User: The target is a Fido domain-containing protein from Hyphomicrobiales, and the site spans several helices and neighbouring loops. The binder is an antibody Fv.

Target sequence: MSGWRFLDREIALAIHEHVLAAHGGSVGVISEEALEGALRRPLDLARAAPRCDAARLAAATAAGFIRNHPFMQGKKRVALVALELFLADNGYDLAASDEELFVVMSQFAGREIEEEVLAGWVRDHVVSRAARGDRMRA

Starting binder: VH: QVQLVQSGAEVKKPGASVKVSCKASGYANDVGSMHWVRQAPGQGLEWMGRIVTDDGYAKYAPRLQDRVTMTRDTSTSTVYMELSSLRSEDTAVYYCARQDDEAPMGYWGQGTTVTVSS VL: DVVMTQSPLSLPVTLGQPASISCKSSQSVYNPALGTQLHWFQQRPGQSPRRLIYKVSNRSSGVPDRFSGSGSGTDFTLKISRVEAEDVGVYYCMQSVQAPFTFGQGTRLEIK

Computed backbone of the complex, before any changes:
Amino acid sequence: MSGWRFLDREIALAIHEHVLAAHGGSVGVISEEALEGALRRPLDLARAAPRCDAARLAAATAAGFIRNHPFMQGKKRVALVALELFLADNGYDLAASDEELFVVMSQFAGREIEEEVLAGWVRDHVVSRAARGDRMRA
Amino acid sequence: QVQLVQSGAEVKKPGASVKVSCKASGYANDVGSMHWVRQAPGQGLEWMGRIVTDDGYAKYAPRLQDRVTMTRDTSTSTVYMELSSLRSEDTAVYYCARQDDEAPMGYWGQGTTVTVSS
Amino acid sequence: DVVMTQSPLSLPVTLGQPASISCKSSQSVYNPALGTQLHWFQQRPGQSPRRLIYKVSNRSSGVPDRFSGSGSGTDFTLKISRVEAEDVGVYYCMQSVQAPFTFGQGTRLEIK
């Protein structure tokens, strides 16, 4: 059984507060059911498709916050941070800027692309933390 | 391997409706877009719309949007395209085609012939 | 709508010779996150279409390397380096940068 580390409620709330501190807006959970659904989305996927990779699960993590819309404000930024944190907790970084990720997240939120395409984009931009860390210090 | 199997041929009268099914197997239960494309006899390909299999969000070609409805049944991994108020110019082969990680329409169904005759 | 224009519409080719098909879009088909959303499809007689090339130049799984795609901006080309009998059919370009997704008119490739 693969041991993925998934975000929980406390971490999601911390991300939301962090995003609002940096970008403004009102703190608030619109629906506890929506938040629970968002947090379970990547877990349900991993159970249904045990061969999923980190990129697919990271996309599912972001999709929960975009599609279920559990917070009053900041959903794209919350999804962006949640995706990055999921990858980091599982040993990956993105070789993409926050601006690039925000653009693709905005396209996902606007239905120009869907979750499987977002996963493909993530897959093309993930790197091992050890390899990325070595390059950044040079 | 993803496979898309469509329902059988239909013969309809003008003014009727038709509902074509497309059942997916393999990866098809994951979130993605299922597109519908039709081809009239001797003609090219026309995109009709797409449905996101996860939540049922659909986007239709403007030319058809008041006559086409796309739905899905996640328990059977099946999507449906229904076209109402049929006309003779709706006679075509109707294809479902699924988005893959890279681009649209990486997997295609076998096609469903719909004939609208007076 | 983005209009996709193919030329030629009919392409008779001698077996073993190269073939080239042009596709022009009425506007840019570039997506800042995903790249250029221009794809090529093949439809053999009596069969469903199949995707040959995605995003200008990427071959789909199982597509022989005699097929290649190129282009930029609004001008794109599909090339077959040596035409084989099984290549008979109609070839379509398609854009997926914006709905409605639109296909070119098709190019019918035939063996002389």

How should I read the comparisons?

Reply: All structures and effects on binding are computed from a model's assessment of the interface, not measured. H: and L: mark the binder's heavy and light chains, each numbered sequentially, and target residues have no prefix. Each mutant is made from, and compared with, the working design, meaning the best so far. The starting binder has no reliable placement on the target.

User: What's the effect of L:Ala33 to Val on binding?

Reply: Negative, by prediction. This adds a branched side chain to CDR-L1, but neither version docks convincingly, so contacts cannot explain the decline. The start remains the working design.

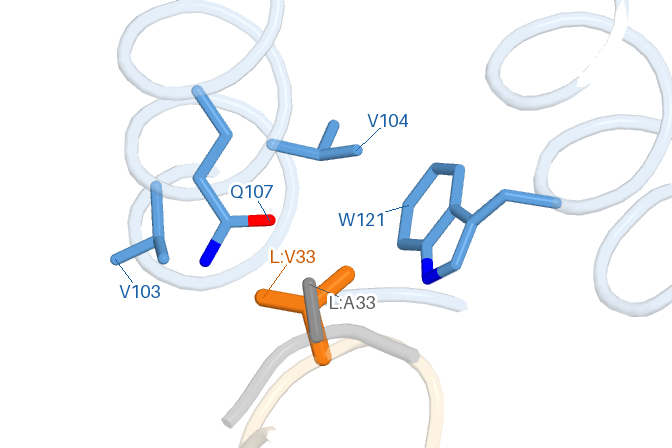
L:Ala33 to Val, with the old side chain gray, the new one orange, and target Val103, Val104, Gln107 and Trp121 blue. The close-ups each come from a single predicted structure, whose polar contacts are dashed; the text follows the consensus of the predictions, so the two can differ.

User: True or false: with H:Gln99 to His and L:Ala33 to His, the binder no longer binds as well as the working design.

Reply: True, it is predicted to bind less well. Imidazole rings enter CDR-H3 and CDR-L1 together, and the pose stays uncertain, so neither can be singled out. Both are dropped.

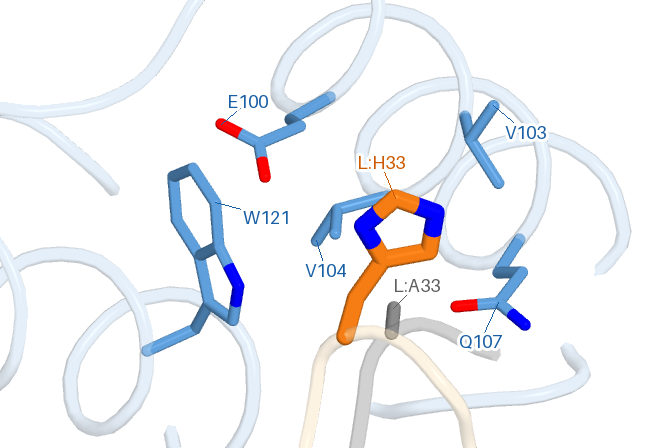
L:Ala33 to His, with target Glu100, Val104, Gln107 and Trp121.

User: Tell me whether H:Val31 to Phe with H:Tyr57 to Leu leaves binding better or worse.

Reply: Worse, as modelled. CDR-H1 gains an aromatic ring and CDR-H2 loses one, with no dependable pose to show why that hurts. Neither is kept.

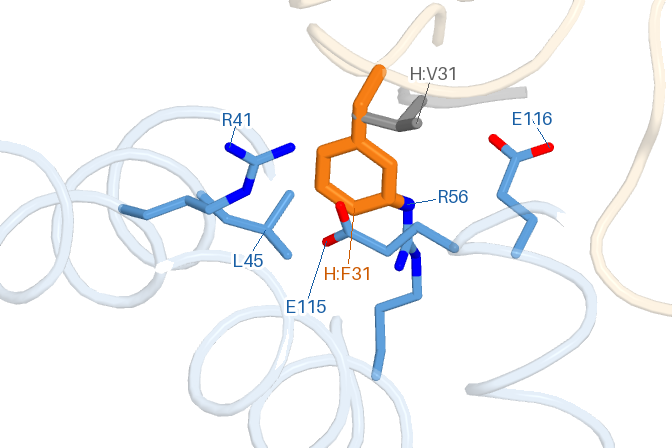
H:Val31 to Phe, with target Arg41, Leu45, Arg56, Glu115 and Glu116.

User: Is binding lost with H:Asp54 to Tyr?

Reply: No, a large gain is predicted. The previously unplaced binder now takes a defined pose, with this CDR-H2 tyrosine lying against target Arg41. An aromatic ring offers a broad surface for arginine's long chain and flat, charged tip, which may suit this spot better than a short carboxylate. This mutant becomes the working design.

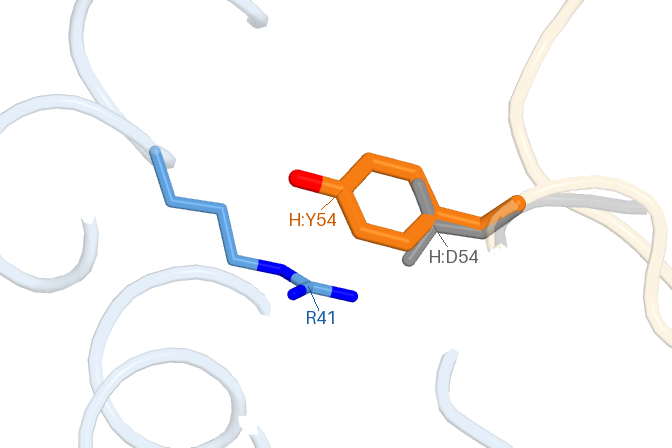
H:Asp54 to Tyr, with target Arg41.

User: Do H:Val31 to Ala and H:Ser33 to Asp strengthen or weaken the complex?

Reply: They weaken it sharply in the prediction. In the working design's CDR-H1, H:Val31 grazes target Arg56, Glu115 and Glu116, while H:Ser33 hydrogen-bonds to Glu116 through both backbone and side chain. The mutant has no trustworthy pose. Aspartate could repel Glu116, though the smaller residue at H:31 may contribute too. Both are discarded.

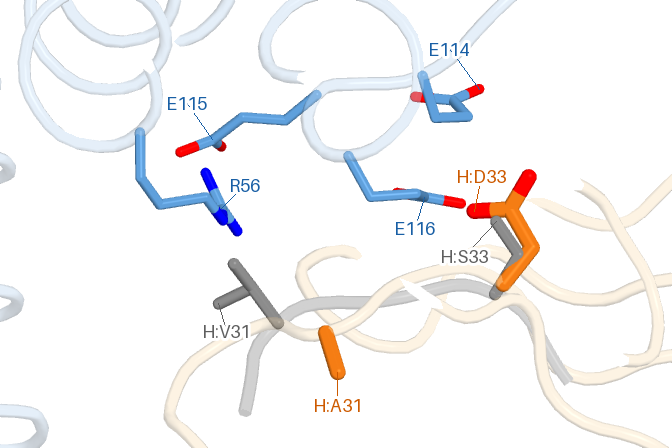
H:Ser33 to Asp and H:Val31 to Ala, with target Arg56, Glu114, Glu115 and Glu116.

User: Is this a worse binder after H:Val52 to Glu and H:Gln99 to Asn?

Reply: No, it is expected to bind better. In CDR-H2, H:Glu52 keeps the valine's contact with target Glu114 and adds a salt bridge to Arg111. In CDR-H3, the shorter H:Asn99 still rests against Glu116 and now hydrogen-bonds to it and to Glu114.

Elsewhere, H:Ser33 and H:Arg50 settle against Glu114 and H:Lys59 bonds to the Arg111 backbone, while H:Asp101 loses its salt bridge to Arg123. Better polar pairing with this charged stretch probably outweighs that loss, though each mutation's share is unknown. Both carry forward.

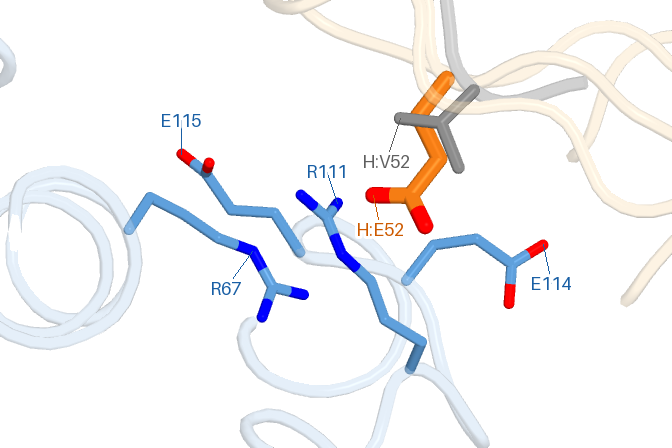
H:Val52 to Glu, with target Arg67, Arg111, Glu114 and Glu115.

User: What's the effect of L:Ala33 to Val on this working design?

Reply: Negative, as computed. The alanine touches target Val104 and makes a backbone hydrogen bond to Trp121. Valine contacts Val103, Val104 and Trp121 but gives up that bond, while H:Asp101 gains a backbone bond to Arg123. Since valine also fares worse in the starting binder, the position seems to prefer a small side chain. Alanine stays.

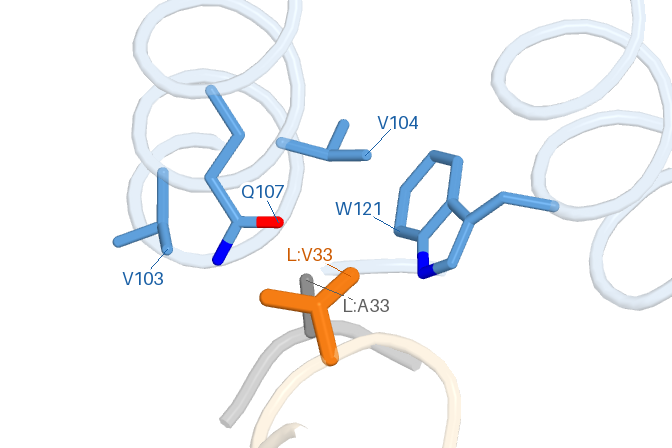
L:Ala33 to Val, with target Val103, Val104, Gln107 and Trp121.

User: True or false: with H:Asp30 to Thr and H:Gly32 to Tyr, the binder no longer binds as well.

Reply: False; predicted binding is better now. In CDR-H1, neither residue at H:30 makes a lasting target contact. H:Gly32 only brushes target Glu116, whereas the tyrosine packs against it. That added surface is a plausible cause, but an indirect effect of the threonine is possible. Both join the working design.

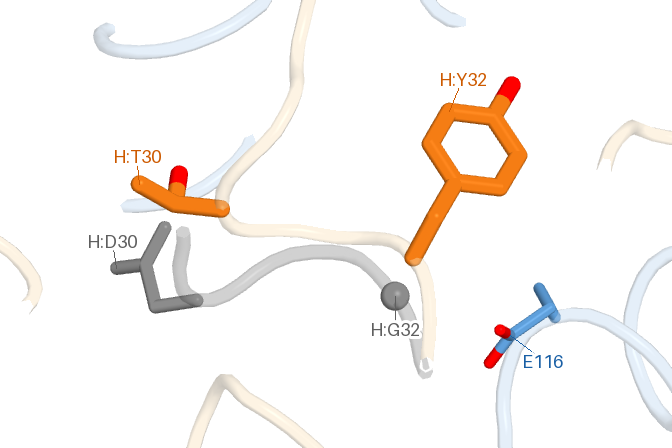
H:Asp30 to Thr and H:Gly32 to Tyr, with target Glu116.

User: Tell me whether H:Ser33 to Arg leaves binding better or worse.

Reply: Far worse, by prediction. The serine nestles against target Glu114 and hydrogen-bonds to Glu116, and with arginine the binder no longer docks reliably. A positive charge looks attractive beside glutamates, but there is probably no room for so long a side chain. Serine stays.

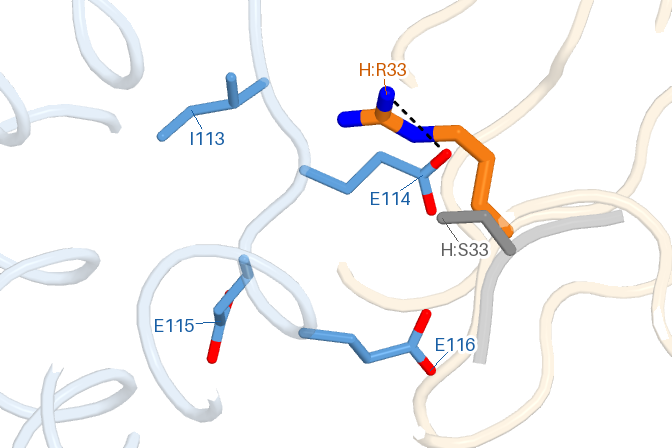
H:Ser33 to Arg, with target Ile113, Glu114, Glu115 and Glu116.

User: Is binding lost with H:Ser33 to Ala and H:Glu52 to Asp?

Reply: Yes, modelled binding declines. Alanine preserves the contact with target Glu114 and the backbone bond to Glu116, but lacks the hydroxyl for the side-chain bond. Aspartate, a carbon shorter than glutamate, loses the Arg111 salt bridge and scarcely reaches Glu114. Either loss could account for the result, and neither mutation is kept.

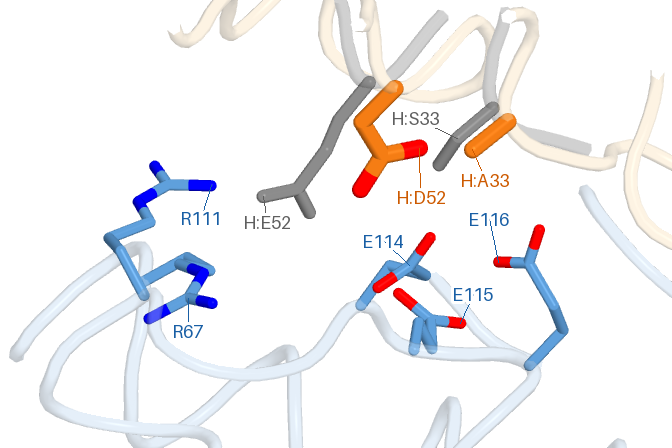
H:Glu52 to Asp and H:Ser33 to Ala, with target Arg67, Arg111, Glu114 and Glu116.

User: Do H:Tyr32 to Lys and L:Leu34 to Phe strengthen or weaken the complex?

Reply: They are predicted to weaken it greatly. Lysine lies against target Glu116 as the tyrosine does, without forming a salt bridge. In CDR-L1, phenylalanine retains the leucine's contacts with Val117 and Trp121 and adds Val104 and Ile113. H:Tyr54 gains contact with Leu45 and a hydrogen bond to the Arg41 backbone, while H:Val31 loses its backbone bond to Arg56.

These contacts do not readily explain so large a drop, though the bulkier ring might shift the binder's seating. The working design is unchanged.

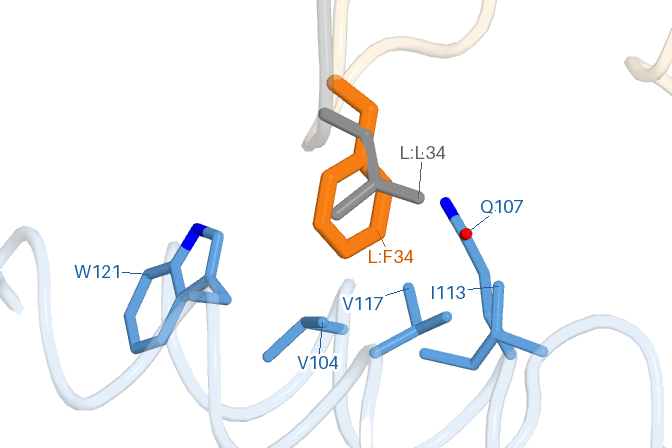
L:Leu34 to Phe, with target Val104, Ile113, Val117 and Trp121.

User: Is this a worse binder after L:Tyr30 to Leu?

Reply: No, it is expected to bind about the same. Neither side chain at this CDR-L1 position consistently touches the target, which likely explains the tolerance. The working design keeps tyrosine.

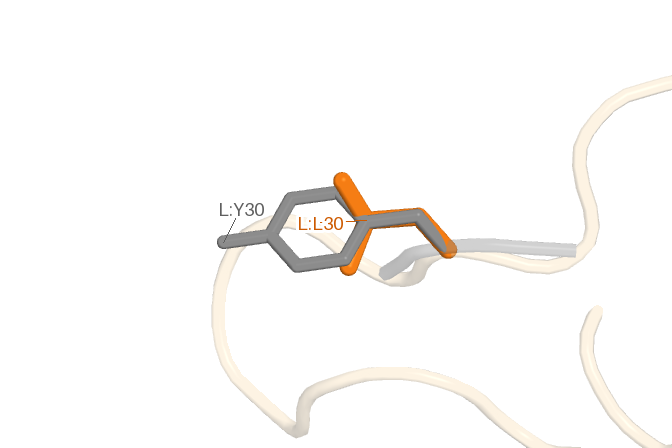
L:Tyr30 to Leu, with no target residue near enough to draw.

User: What's the effect of H:His35 to Asn with H:Arg50 to Trp?

Reply: Negative, and strongly so in the prediction. H:His35 in CDR-H1 only skims target Glu114. H:Arg50 in CDR-H2 lies against Glu114, forms a salt bridge with it, and hydrogen-bonds to the backbones of Arg111 and Glu112. The mutant cannot be placed with confidence. Losing the arginine's charge and bonding network is the likelier cause, although it is not tested alone. Both mutations are dropped.

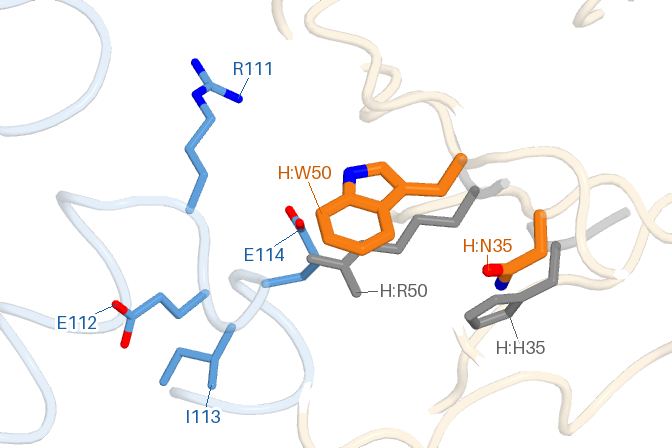
H:Arg50 to Trp and H:His35 to Asn, with target Arg111, Glu112, Ile113 and Glu114.

User: True or false: with H:Asn29 to Leu and H:Asp55 to Glu, the binder no longer binds as well.

Reply: False; computed binding improves. Position H:29 in CDR-H1 has no persistent target contact either way. In CDR-H2, H:Asp55 forms a salt bridge with target Arg111, and glutamate extends this pairing to Arg41 and Arg67. Its longer reach into the arginine cluster may explain the gain, though the leucine could help indirectly. Both carry forward.

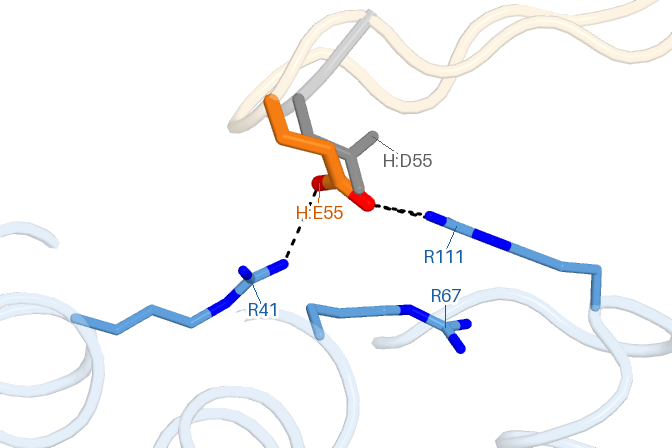
H:Asp55 to Glu, with target Arg41, Arg67 and Arg111.

User: Tell me whether H:Ser33 to Tyr with H:Tyr54 to Asp leaves binding better or worse.

Reply: Much worse, as modelled. In the working design, H:Ser33 touches target Glu114 and bonds to Glu116, while H:Tyr54 rests on Arg41 and Asp44 and hydrogen-bonds to Asp44. The mutant has no settled pose. Tyrosine probably crowds the serine's space, and aspartate removes the ring while bringing a like charge near Asp44. Either could be damaging, and neither is kept.

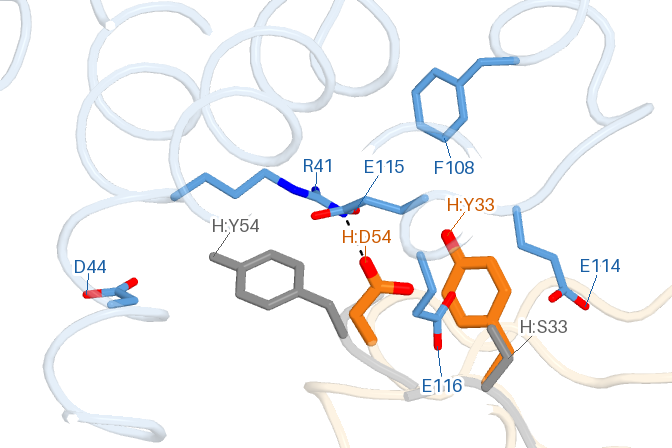
H:Ser33 to Tyr and H:Tyr54 to Asp, with target Arg41, Asp44, Glu114 and Glu116.

User: Which design is best overall?

Reply: The one combining H:Asn29 to Leu, H:Asp30 to Thr, H:Gly32 to Tyr, H:Val52 to Glu, H:Asp54 to Tyr, H:Asp55 to Glu and H:Gln99 to Asn. Its interface is confidently modelled, and it is predicted to bind far better than the start.

Its sequence: VH: QVQLVQSGAEVKKPGASVKVSCKASGYALTVYSMHWVRQAPGQGLEWMGRIETYEGYAKYAPRLQDRVTMTRDTSTSTVYMELSSLRSEDTAVYYCARNDDEAPMGYWGQGTTVTVSS VL: DVVMTQSPLSLPVTLGQPASISCKSSQSVYNPALGTQLHWFQQRPGQSPRRLIYKVSNRSSGVPDRFSGSGSGTDFTLKISRVEAEDVGVYYCMQSVQAPFTFGQGTRLEIK

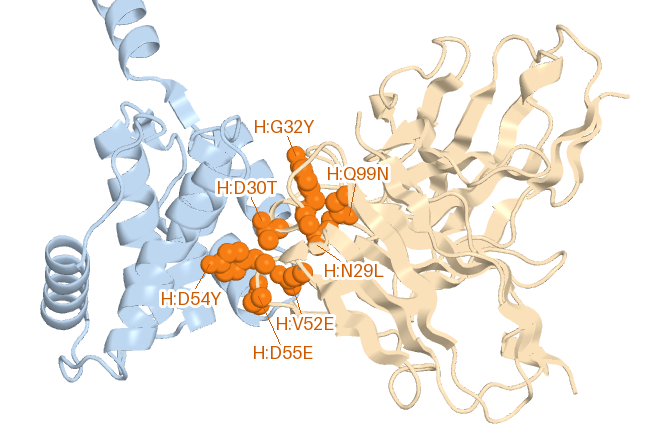
The whole final complex, with the target pale blue, the binder pale orange, and side chains that differ from the start as orange spheres.

User: What does this target want from a binder?

Reply: The predictions favor a heavy chain that complements the charged stretch from target Arg111 to Glu116. That means arginine at H:50 for Glu114 and the loop backbone, and compact hydrogen-bonding residues, H:Ser33 and H:Asn99, for Glu116. Glutamates at H:52 and H:55 appear to reach the target's arginines better than aspartates do. Tyrosine at H:54, against Arg41 and Asp44, gives the clearest individual gain, and tyrosine at H:32 adds packing against Glu116.

On the light chain, they favor modest nonpolar residues, L:Ala33 and L:Leu34, against target Val104, Val117 and Trp121. They argue against bulk or charge at H:33, aspartate at H:54 and a larger residue at L:33. On the evidence of paired mutations only, they also disfavor replacing H:Arg50 or enlarging L:Leu34.